# Reading a minibinder interface on a DsrE family protein

The target is a DsrE family protein from Limnobacter, or possibly one domain of it. Its site combines a largely greasy helical surface with neighbouring strands and polar loops. A 64-residue minibinder meets it with a strand, a helix and nearby side chains.

Target sequence: MNVIRVIFHVSDADKWPVALANVQNLLHAASDASSDVHLLANSGAVAFLNQASNQEQLQRMRNLTELGAQFLVCANSLKGHGISQDEVPEWMTIVPVGVLTLIDRQSQGFAYIKP

Starting binder: GRVYTVIIDLKIPPDEREAAREAKSRIAAEARAAAARVDMRVTAVLLRRSGDGYSVTLRFREND

The predicted pose of the binder on its target:
């Protein structure tokens, strides 16, 4: 039985709703199987952290983290949007260069999905 | 070697194609620098219309 390994990539903040729905659906589909579900946010996707109305999205992401998703955010993108790393929730992982993380996951056999 | 793909959305209106071309050039330069750090090369940089904006598709391949 193969482990489900997927990395989702969000580079536009407008894509968060569909991306999170896809993460949730995949986690539910794999509930009886091992899964390794990551989501990397870079570029404009990190701007959600500056949005005043982001609390429902943060709560949804935290819930998905509790179900096993790993959310990754690009440090270079945070800097480009004026977001301090201290403003990133502790349950998100900050990576130095998001594109390199995407390549690294694919080299480890993760499917790459861009909603 | 294996080919890897990354797609980056641009929030640039459809009628601002020159701005999209400039963003593509910056992304390509950054991608090539990143690829070199991991002994890979960029084999494609494609600018496409995507929804109400543009996207850049990057393809990478391992060196030898």
């Amino acid at each position: 039985m193969n482990v489900i390994r997927v990395i989702f990539h969000v580079s536009d903040a407008d894509k968060w709703p569909v991306a999170l729905a896809n993460v949730q659906n995949l986690l539910h589909a794999a509930s009886d199987a091992s899964s390794d579900v990551h989501l990397l946010a870079n570029s404009g996707a990190v701007a959600f952290l500056n949005q005043a109305s982001n609390q429902e999205q943060l709560q949804r992401m935290r819930n998905l983290t509790e179900l096993g998703a790993q959310f990754l955010v690009c440090a270079n993108s945070l800097k480009g949007h004026g977001i301090s790393q201290d403003e990133v929730p502790e349950w998100m992982t900050i990576v130095p260069v998001g594109v390199l993380t995407l390549i690294d996951r694919q080299s480890q056999g993760f499917a790459y999905i861009k909603p | 070697g294996r080919v890897y793909t990354v797609i980056i959305d641009l929030k640039i209106p459809p009628d601002e194609r020159e701005a999209a071309r400039e963003a593509k050039s910056r992304i390509a330069a950054e991608a090539r620098a990143a690829a070199a750090r991991v002994d890979m090369r960029v084999t494609a940089v494609l600018l496409r219309r995507s929804g109400d904006g543009y996207s850049v598709t990057l393809r990478f391949r391992e060196n030898d």

All structures and binding outcomes here come from computation, and none from experiment. Each mutant is built on the running best, initially the starting binder, and compared with it. Swaps always refer to the binder.

## The first strand and its surroundings

The binder's I7 hydrogen-bonds through its backbone to the target's H9 and Y112, and rests against K114. Is I7H predicted to be an improvement or a regression?

A regression. The model cannot place this mutant reliably. Histidine keeps the same backbone groups, so the likely problem is a polar ring replacing a side chain that favors strand geometry.

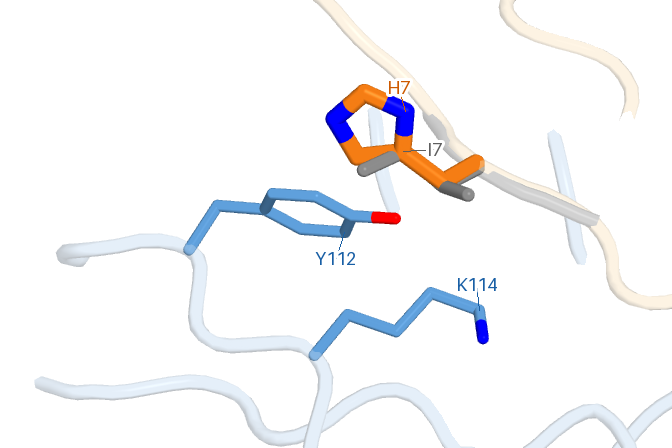
I7H beside the target's Y112 and K114, with the old side chain gray, the new one orange and target residues blue. Only one of the repeated predictions is pictured each time, with dashes for its possible hydrogen bonds; the discussion ignores those that don't recur across predictions.

Does I7L, at the same spot by the target's H9, Y112 and K114, cost anything in predicted binding?

Yes, binding is predicted to drop, and the docking is again uncertain. Leucine is just as greasy, which suggests that shape matters: isoleucine branches next to the backbone, a feature that suits strands.

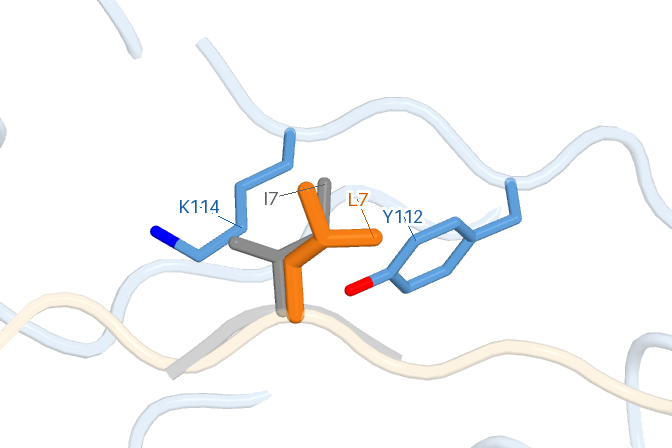
I7L with the target's Y112 and K114.

The binder's Y4 lies against the target's I103, Q106 and S107, its K11 touches D12 and forms a salt bridge with D14, and its M40 meets I103. Would you expect Y4I+K11Y+M40W to loosen the hold?

Yes, the modelled hold loosens, and no dependable arrangement emerges. Losing a ring, losing a charge pair or adding tryptophan's bulk could each contribute.

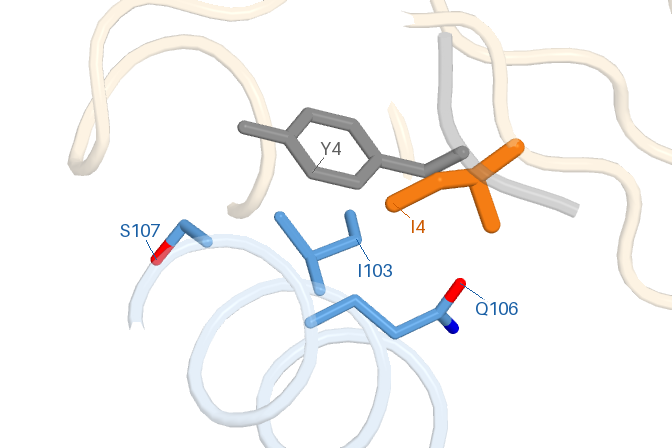
Y4I with the target's I103, Q106 and S107.

The binder's first residue, G1, has no lasting contact with the target. Does G1M make it stickier in the model?

Yes, it is predicted to be far stickier, and this mutant becomes the running best. M1 also makes no lasting contact, so the contacts do not explain the gain.

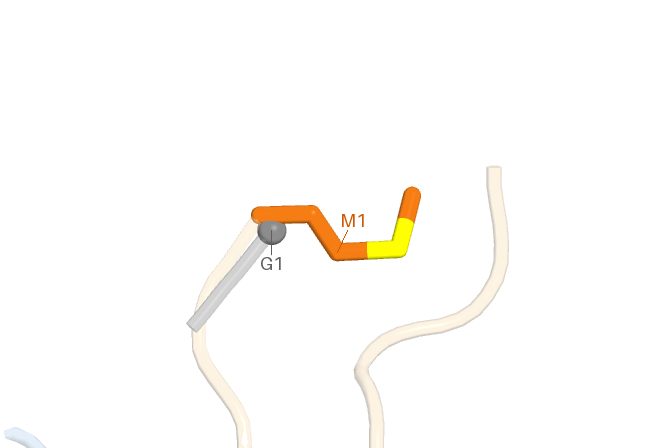
G1M, with no target residue close enough to draw.

## Where strand and helix meet the target

The binder's V6 touches the target's L102, I7 bonds to H9 and Y112, and the helix residue A34 touches L100. Is V6N+I7H+A34L expected to enhance or reduce affinity?

It is expected to reduce it greatly, with no trustworthy placement. I7H was unfavorable alone, and asparagine puts a polar group against a leucine, but each swap's share is unknown.

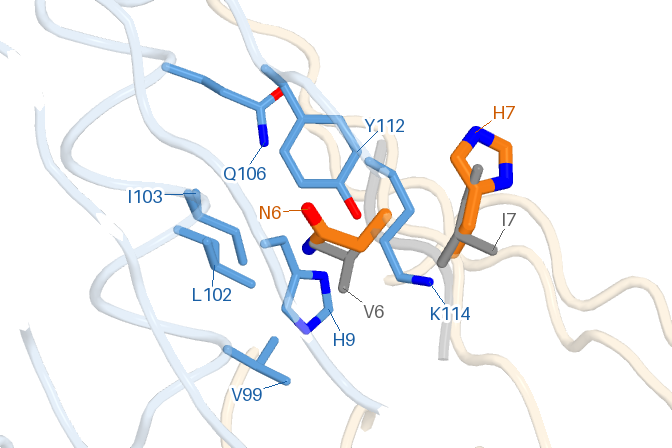
V6N and I7H laid onto the earlier design's pose, near target residues including H9, L102, Y112 and K114.

The binder's Y4 now touches the target's Q106 and S107, V38 touches L100, and F60 covers V99 and I103. Is Y4L+V38Q+F60L predicted to be affinity-enhancing, reducing or neutral?

Strongly reducing, by prediction. All three new residues touch I103, but these positions give up S107, L100 and V99. Thinner coverage of the greasy surface probably outweighs gains elsewhere: a backbone bond from the binder's D9 to the target's S43, and contact between its E30 and the target's V97.

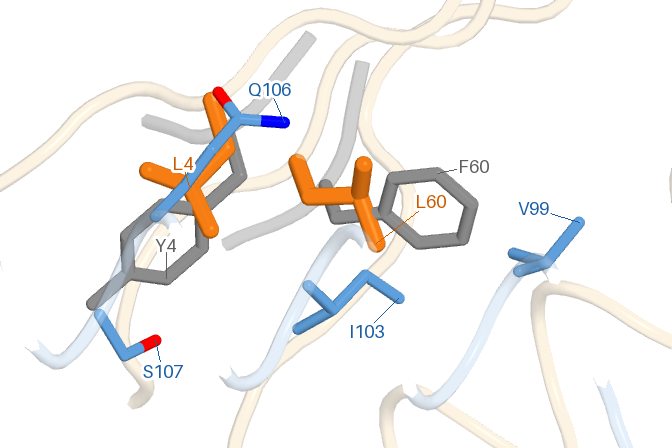
Y4L and F60L with the target's V99, I103, Q106 and S107.

Y4D replaces only the ring lying against the target's Q106 and S107. Does predicted binding improve or regress?

It regresses sharply, and the binder's position becomes uncertain. Aspartate probably offers too little surface, and its charge is costly to shield from water.

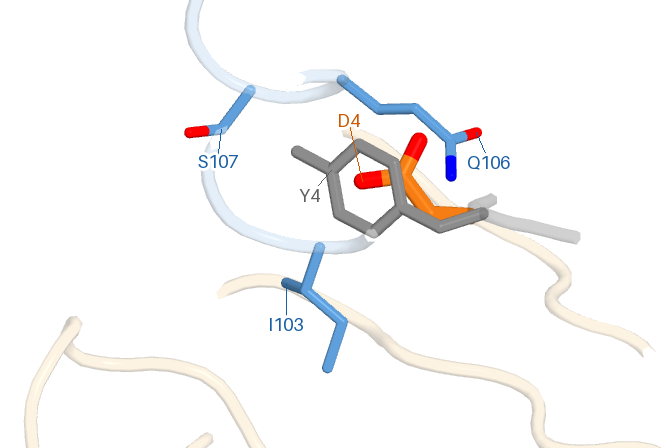
Y4D with the target's I103, Q106 and S107.

The binder's R37, on the helix, only grazes the target's V97. Does R37N carry a predicted cost?

Yes, some binding is lost in the model. N37 keeps no regular contact, perhaps because asparagine is too short and polar to reach the greasy surface.

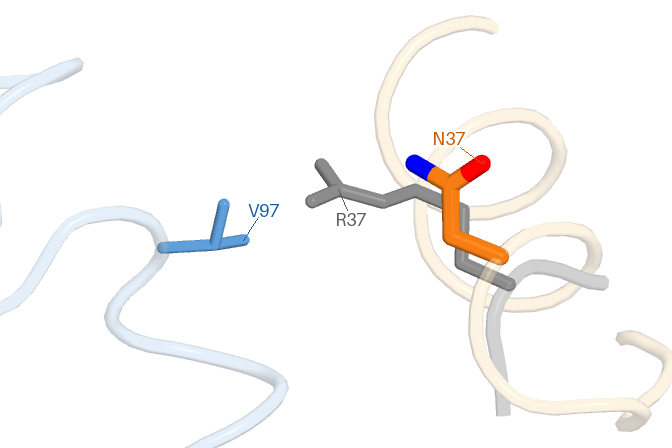
R37N with the target's V97.

The binder's Y4 touches the target's Q106 and S107, M40 touches I103, and R49 has no persistent partner. Would you expect Y4F+M40F+R49P to loosen the hold?

No, the predicted hold tightens, and all three swaps join the running best. F4 and F40 keep their predecessors' partners, while P49 makes no lasting contact. The binder's R2, E30 and R37 gain packing against the target's S107, V97 and L100, respectively. The phenyl rings may seat the binder better, though no swap can be credited individually.

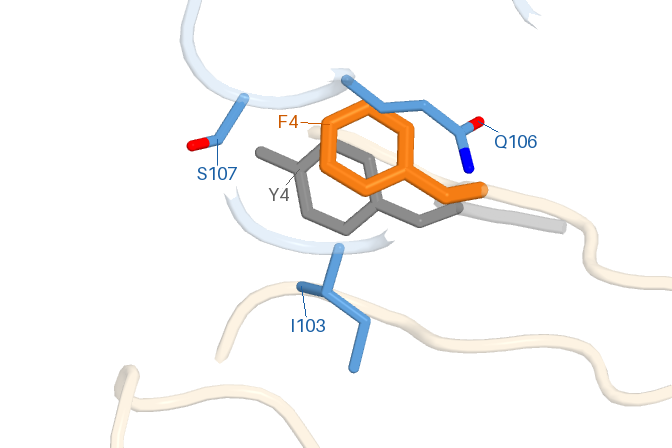
Y4F with the target's I103, Q106 and S107.

## The contacts around the target's S107

The binder's R2 touches the target's S107 and hydrogen-bonds to its backbone, F4 lies on Q106 and S107, and A31 brushes V99. Does R2N+F4N+A31F make the modelled binder stickier?

No, it is predicted to be far less sticky, with no clear docking arrangement. The asparagines may be too short to preserve these contacts, and F31 may crowd the interface.

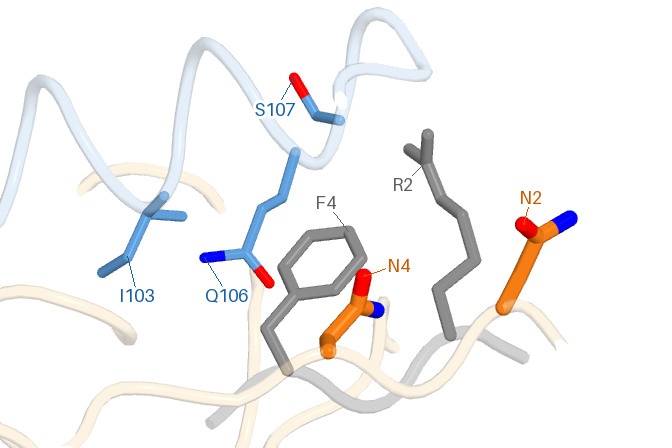
F4N and R2N with the target's I103, Q106 and S107.

R2N+F4L+R37Q changes the same pair by the target's S107, plus the arginine resting on L100. Is it expected to enhance or reduce affinity?

A large reduction is expected. N2 loses its contact, L4 meets I103 and Q106 but not S107, and Q37 still touches L100. The binder's F40 gains S107, but its E30 loses the target's V97 and a hydrogen bond to N76. These scattered changes suggest a shift in seating.

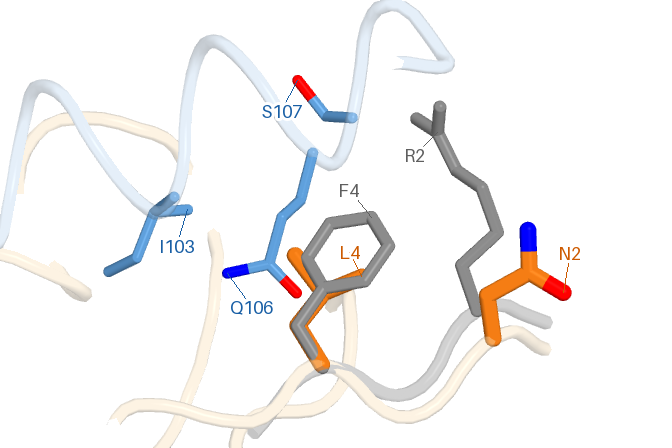
F4L and R2N with the target's I103, Q106 and S107.

## Along the helix and across the sheet

The binder's K24 sits on the helix without a regular target partner. Does K24L count as enhancing, reducing or neutral for predicted affinity?

It is predicted to be strongly reducing. L24 has no regular partner either, so contacts offer no explanation; an effect on the binder's own fold is possible.

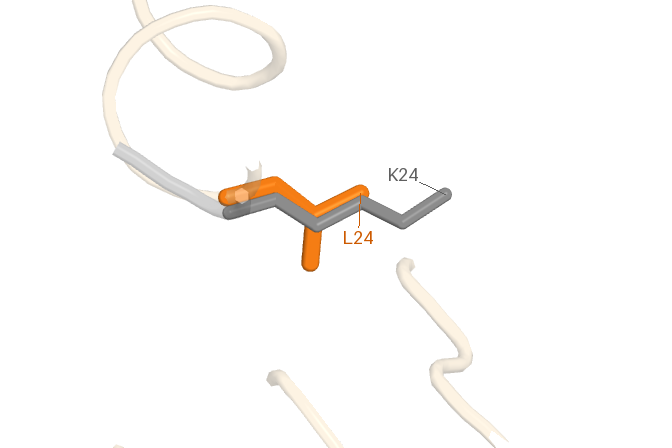
K24L, with no target residue near enough to show.

The binder's F4 touches the target's Q106 and S107, and V6 touches L102. Its D9 hydrogen-bonds to S11 and forms a salt bridge with K114, while lying against the like-charged D12. Is F4N+V6M+D9L a predicted improvement or regression?

A large regression, without a reliable placement. Leucine removes the charge clash but cannot supply aspartate's side-chain bonds. The lost ring at position 4 and the longer residue at 6 may also matter.

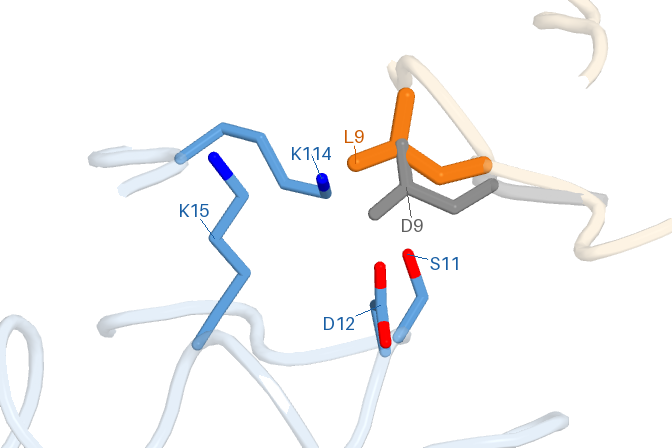
D9L laid onto the earlier design's pose, with the target's S11, D12, K15 and K114.

The binder's F40 rests on the target's I103. Does F40V cost anything in predicted binding?

Yes, the predicted loss is large. V40 only skims I103, and although the binder's F4 now reaches that residue, its E30 loses the target's V97. Valine appears too short to fill the space.

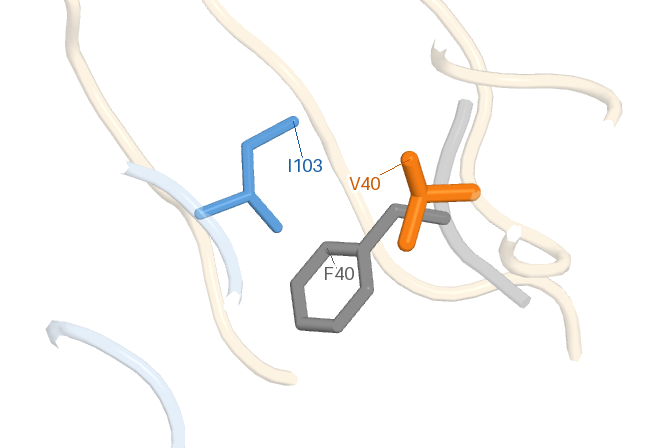
F40V with the target's I103.

The binder's R37 leans on the target's L100, while S55 and D64 have no lasting partners. Would you expect R37I+S55E+D64N to loosen the hold?

No, it tightens in the model, making this the running best. I37 still touches L100, and E55 and N64 form no lasting contacts. A nonpolar side chain plausibly suits that leucine, but the other swaps could contribute.

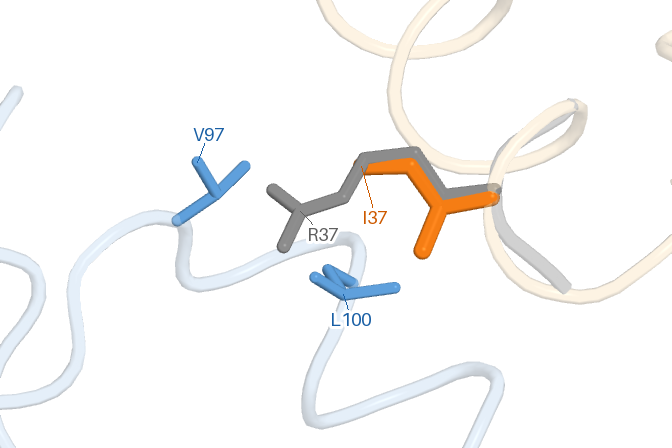
R37I with the target's V97 and L100.

The binder's V6 touches the target's L102, A34 touches L100, and V38 meets L100 and I103. Does V6N+A34G+V38A make it stickier in the model?

No, predicted stickiness falls steeply and the docking is uncertain. Together the swaps probably strip too much nonpolar surface, and glycine may also weaken the helix.

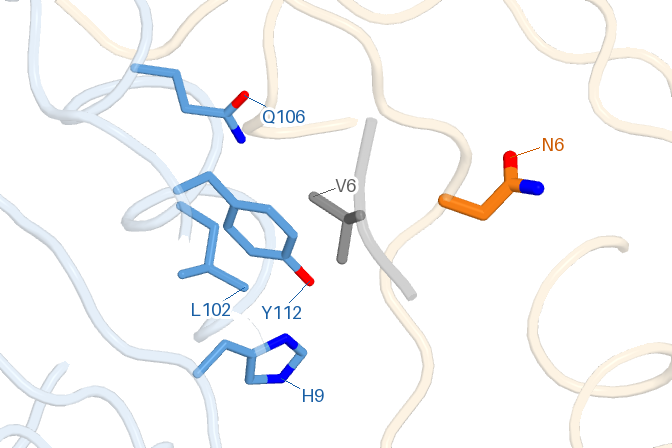
V6N laid onto the earlier design's pose, with the target's H9, L102, Q106 and Y112.

The binder's E30 hydrogen-bonds to the target's N76 and lies against V97. Is E30H expected to enhance or reduce affinity?

It is expected to reduce it sharply, and the model finds no convincing placement. A rigid ring probably cannot reproduce the reach and bonding of flexible glutamate.

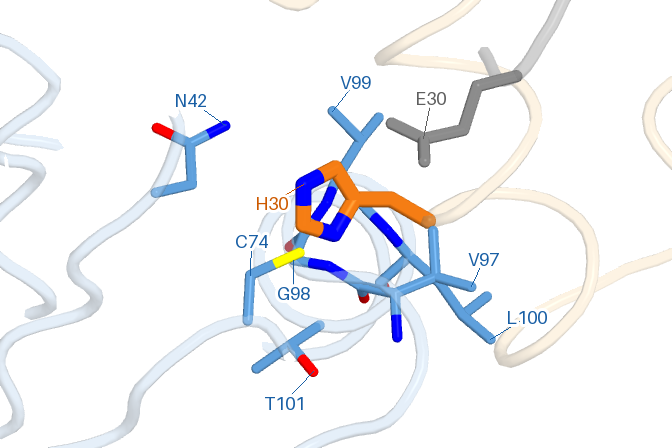
E30H laid onto the earlier design's pose, near target residues including N42, V97, V99 and L100.

The binder's F4 touches the target's Q106 and S107, I7 bonds to H9 and Y112 beside K114, and A31 grazes V99. Is F4Y+I7L+A31I predicted to be enhancing, reducing or neutral?

Strongly reducing, in the prediction. Y4 adds I103, L7 keeps isoleucine's contacts, and I31 and V6 both press on V99. However, the binder's R2 loses the target's S107, and its D9 no longer nestles against S11. Extra bulk at 31 may displace the binder, though I7L was already unfavorable alone.

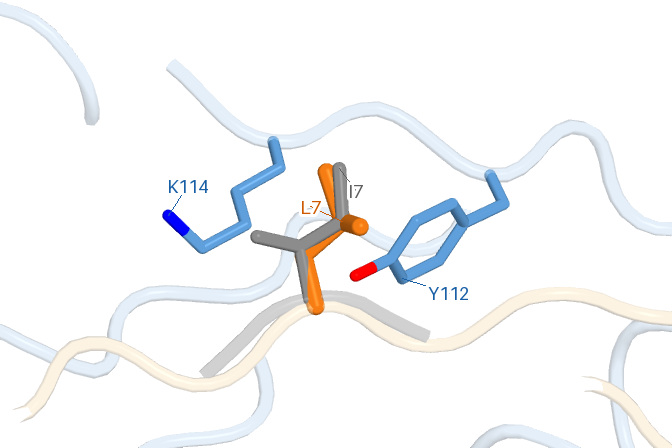
I7L with the target's Y112 and K114.

## What the target wants from a binder

The best design carries G1M+Y4F+R37I+M40F+R49P+S55E+D64N. It is predicted to bind far better than the start, with a confidently modelled interface.

Final binder: MRVFTVIIDLKIPPDEREAAREAKSRIAAEARAAAAIVDFRVTAVLLRPSGDGYEVTLRFRENN

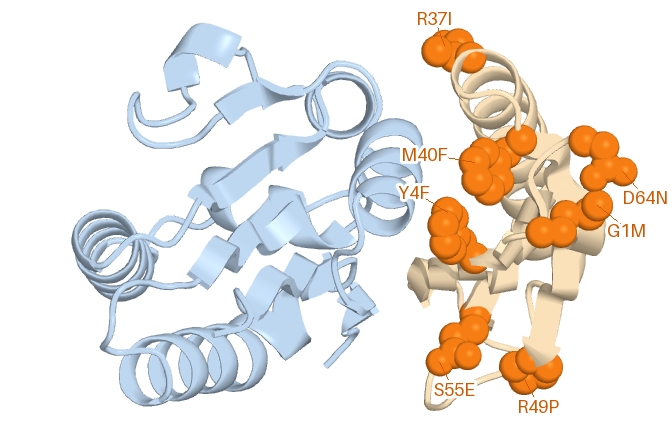
The final complex, with the target pale blue, the binder pale orange and side chains that differ from the start as orange spheres.

The predictions favor a binder strand held by backbone hydrogen bonds, from T5 to the target's Q106 and from I7 to its H9 and Y112. Isoleucine is preferred at 7 over leucine or histidine. An aromatic ring at 4 covers the target's Q106 and S107, beside the binder's R2.

They also favor nonpolar cover for the target's V99, L100, L102 and I103, supplied by the binder's V6, A34, I37, V38, F40 and F60. The need for size is clearest at 40, while support for most of the others comes from combined swaps.

At the polar margins, the favored design pairs its E30 with the target's N76, its D9 with S11, S43 and K114, and its K11 with D12 and D14. Of these, only E30 was tested alone.

The predictions argue against aspartate at 4, histidine at 30, asparagine at 37, valine at 40 and, more tentatively, bulk at 31. They also favor M1 and K24 for reasons the contacts do not reveal, so positions without a target partner cannot be assumed free to change.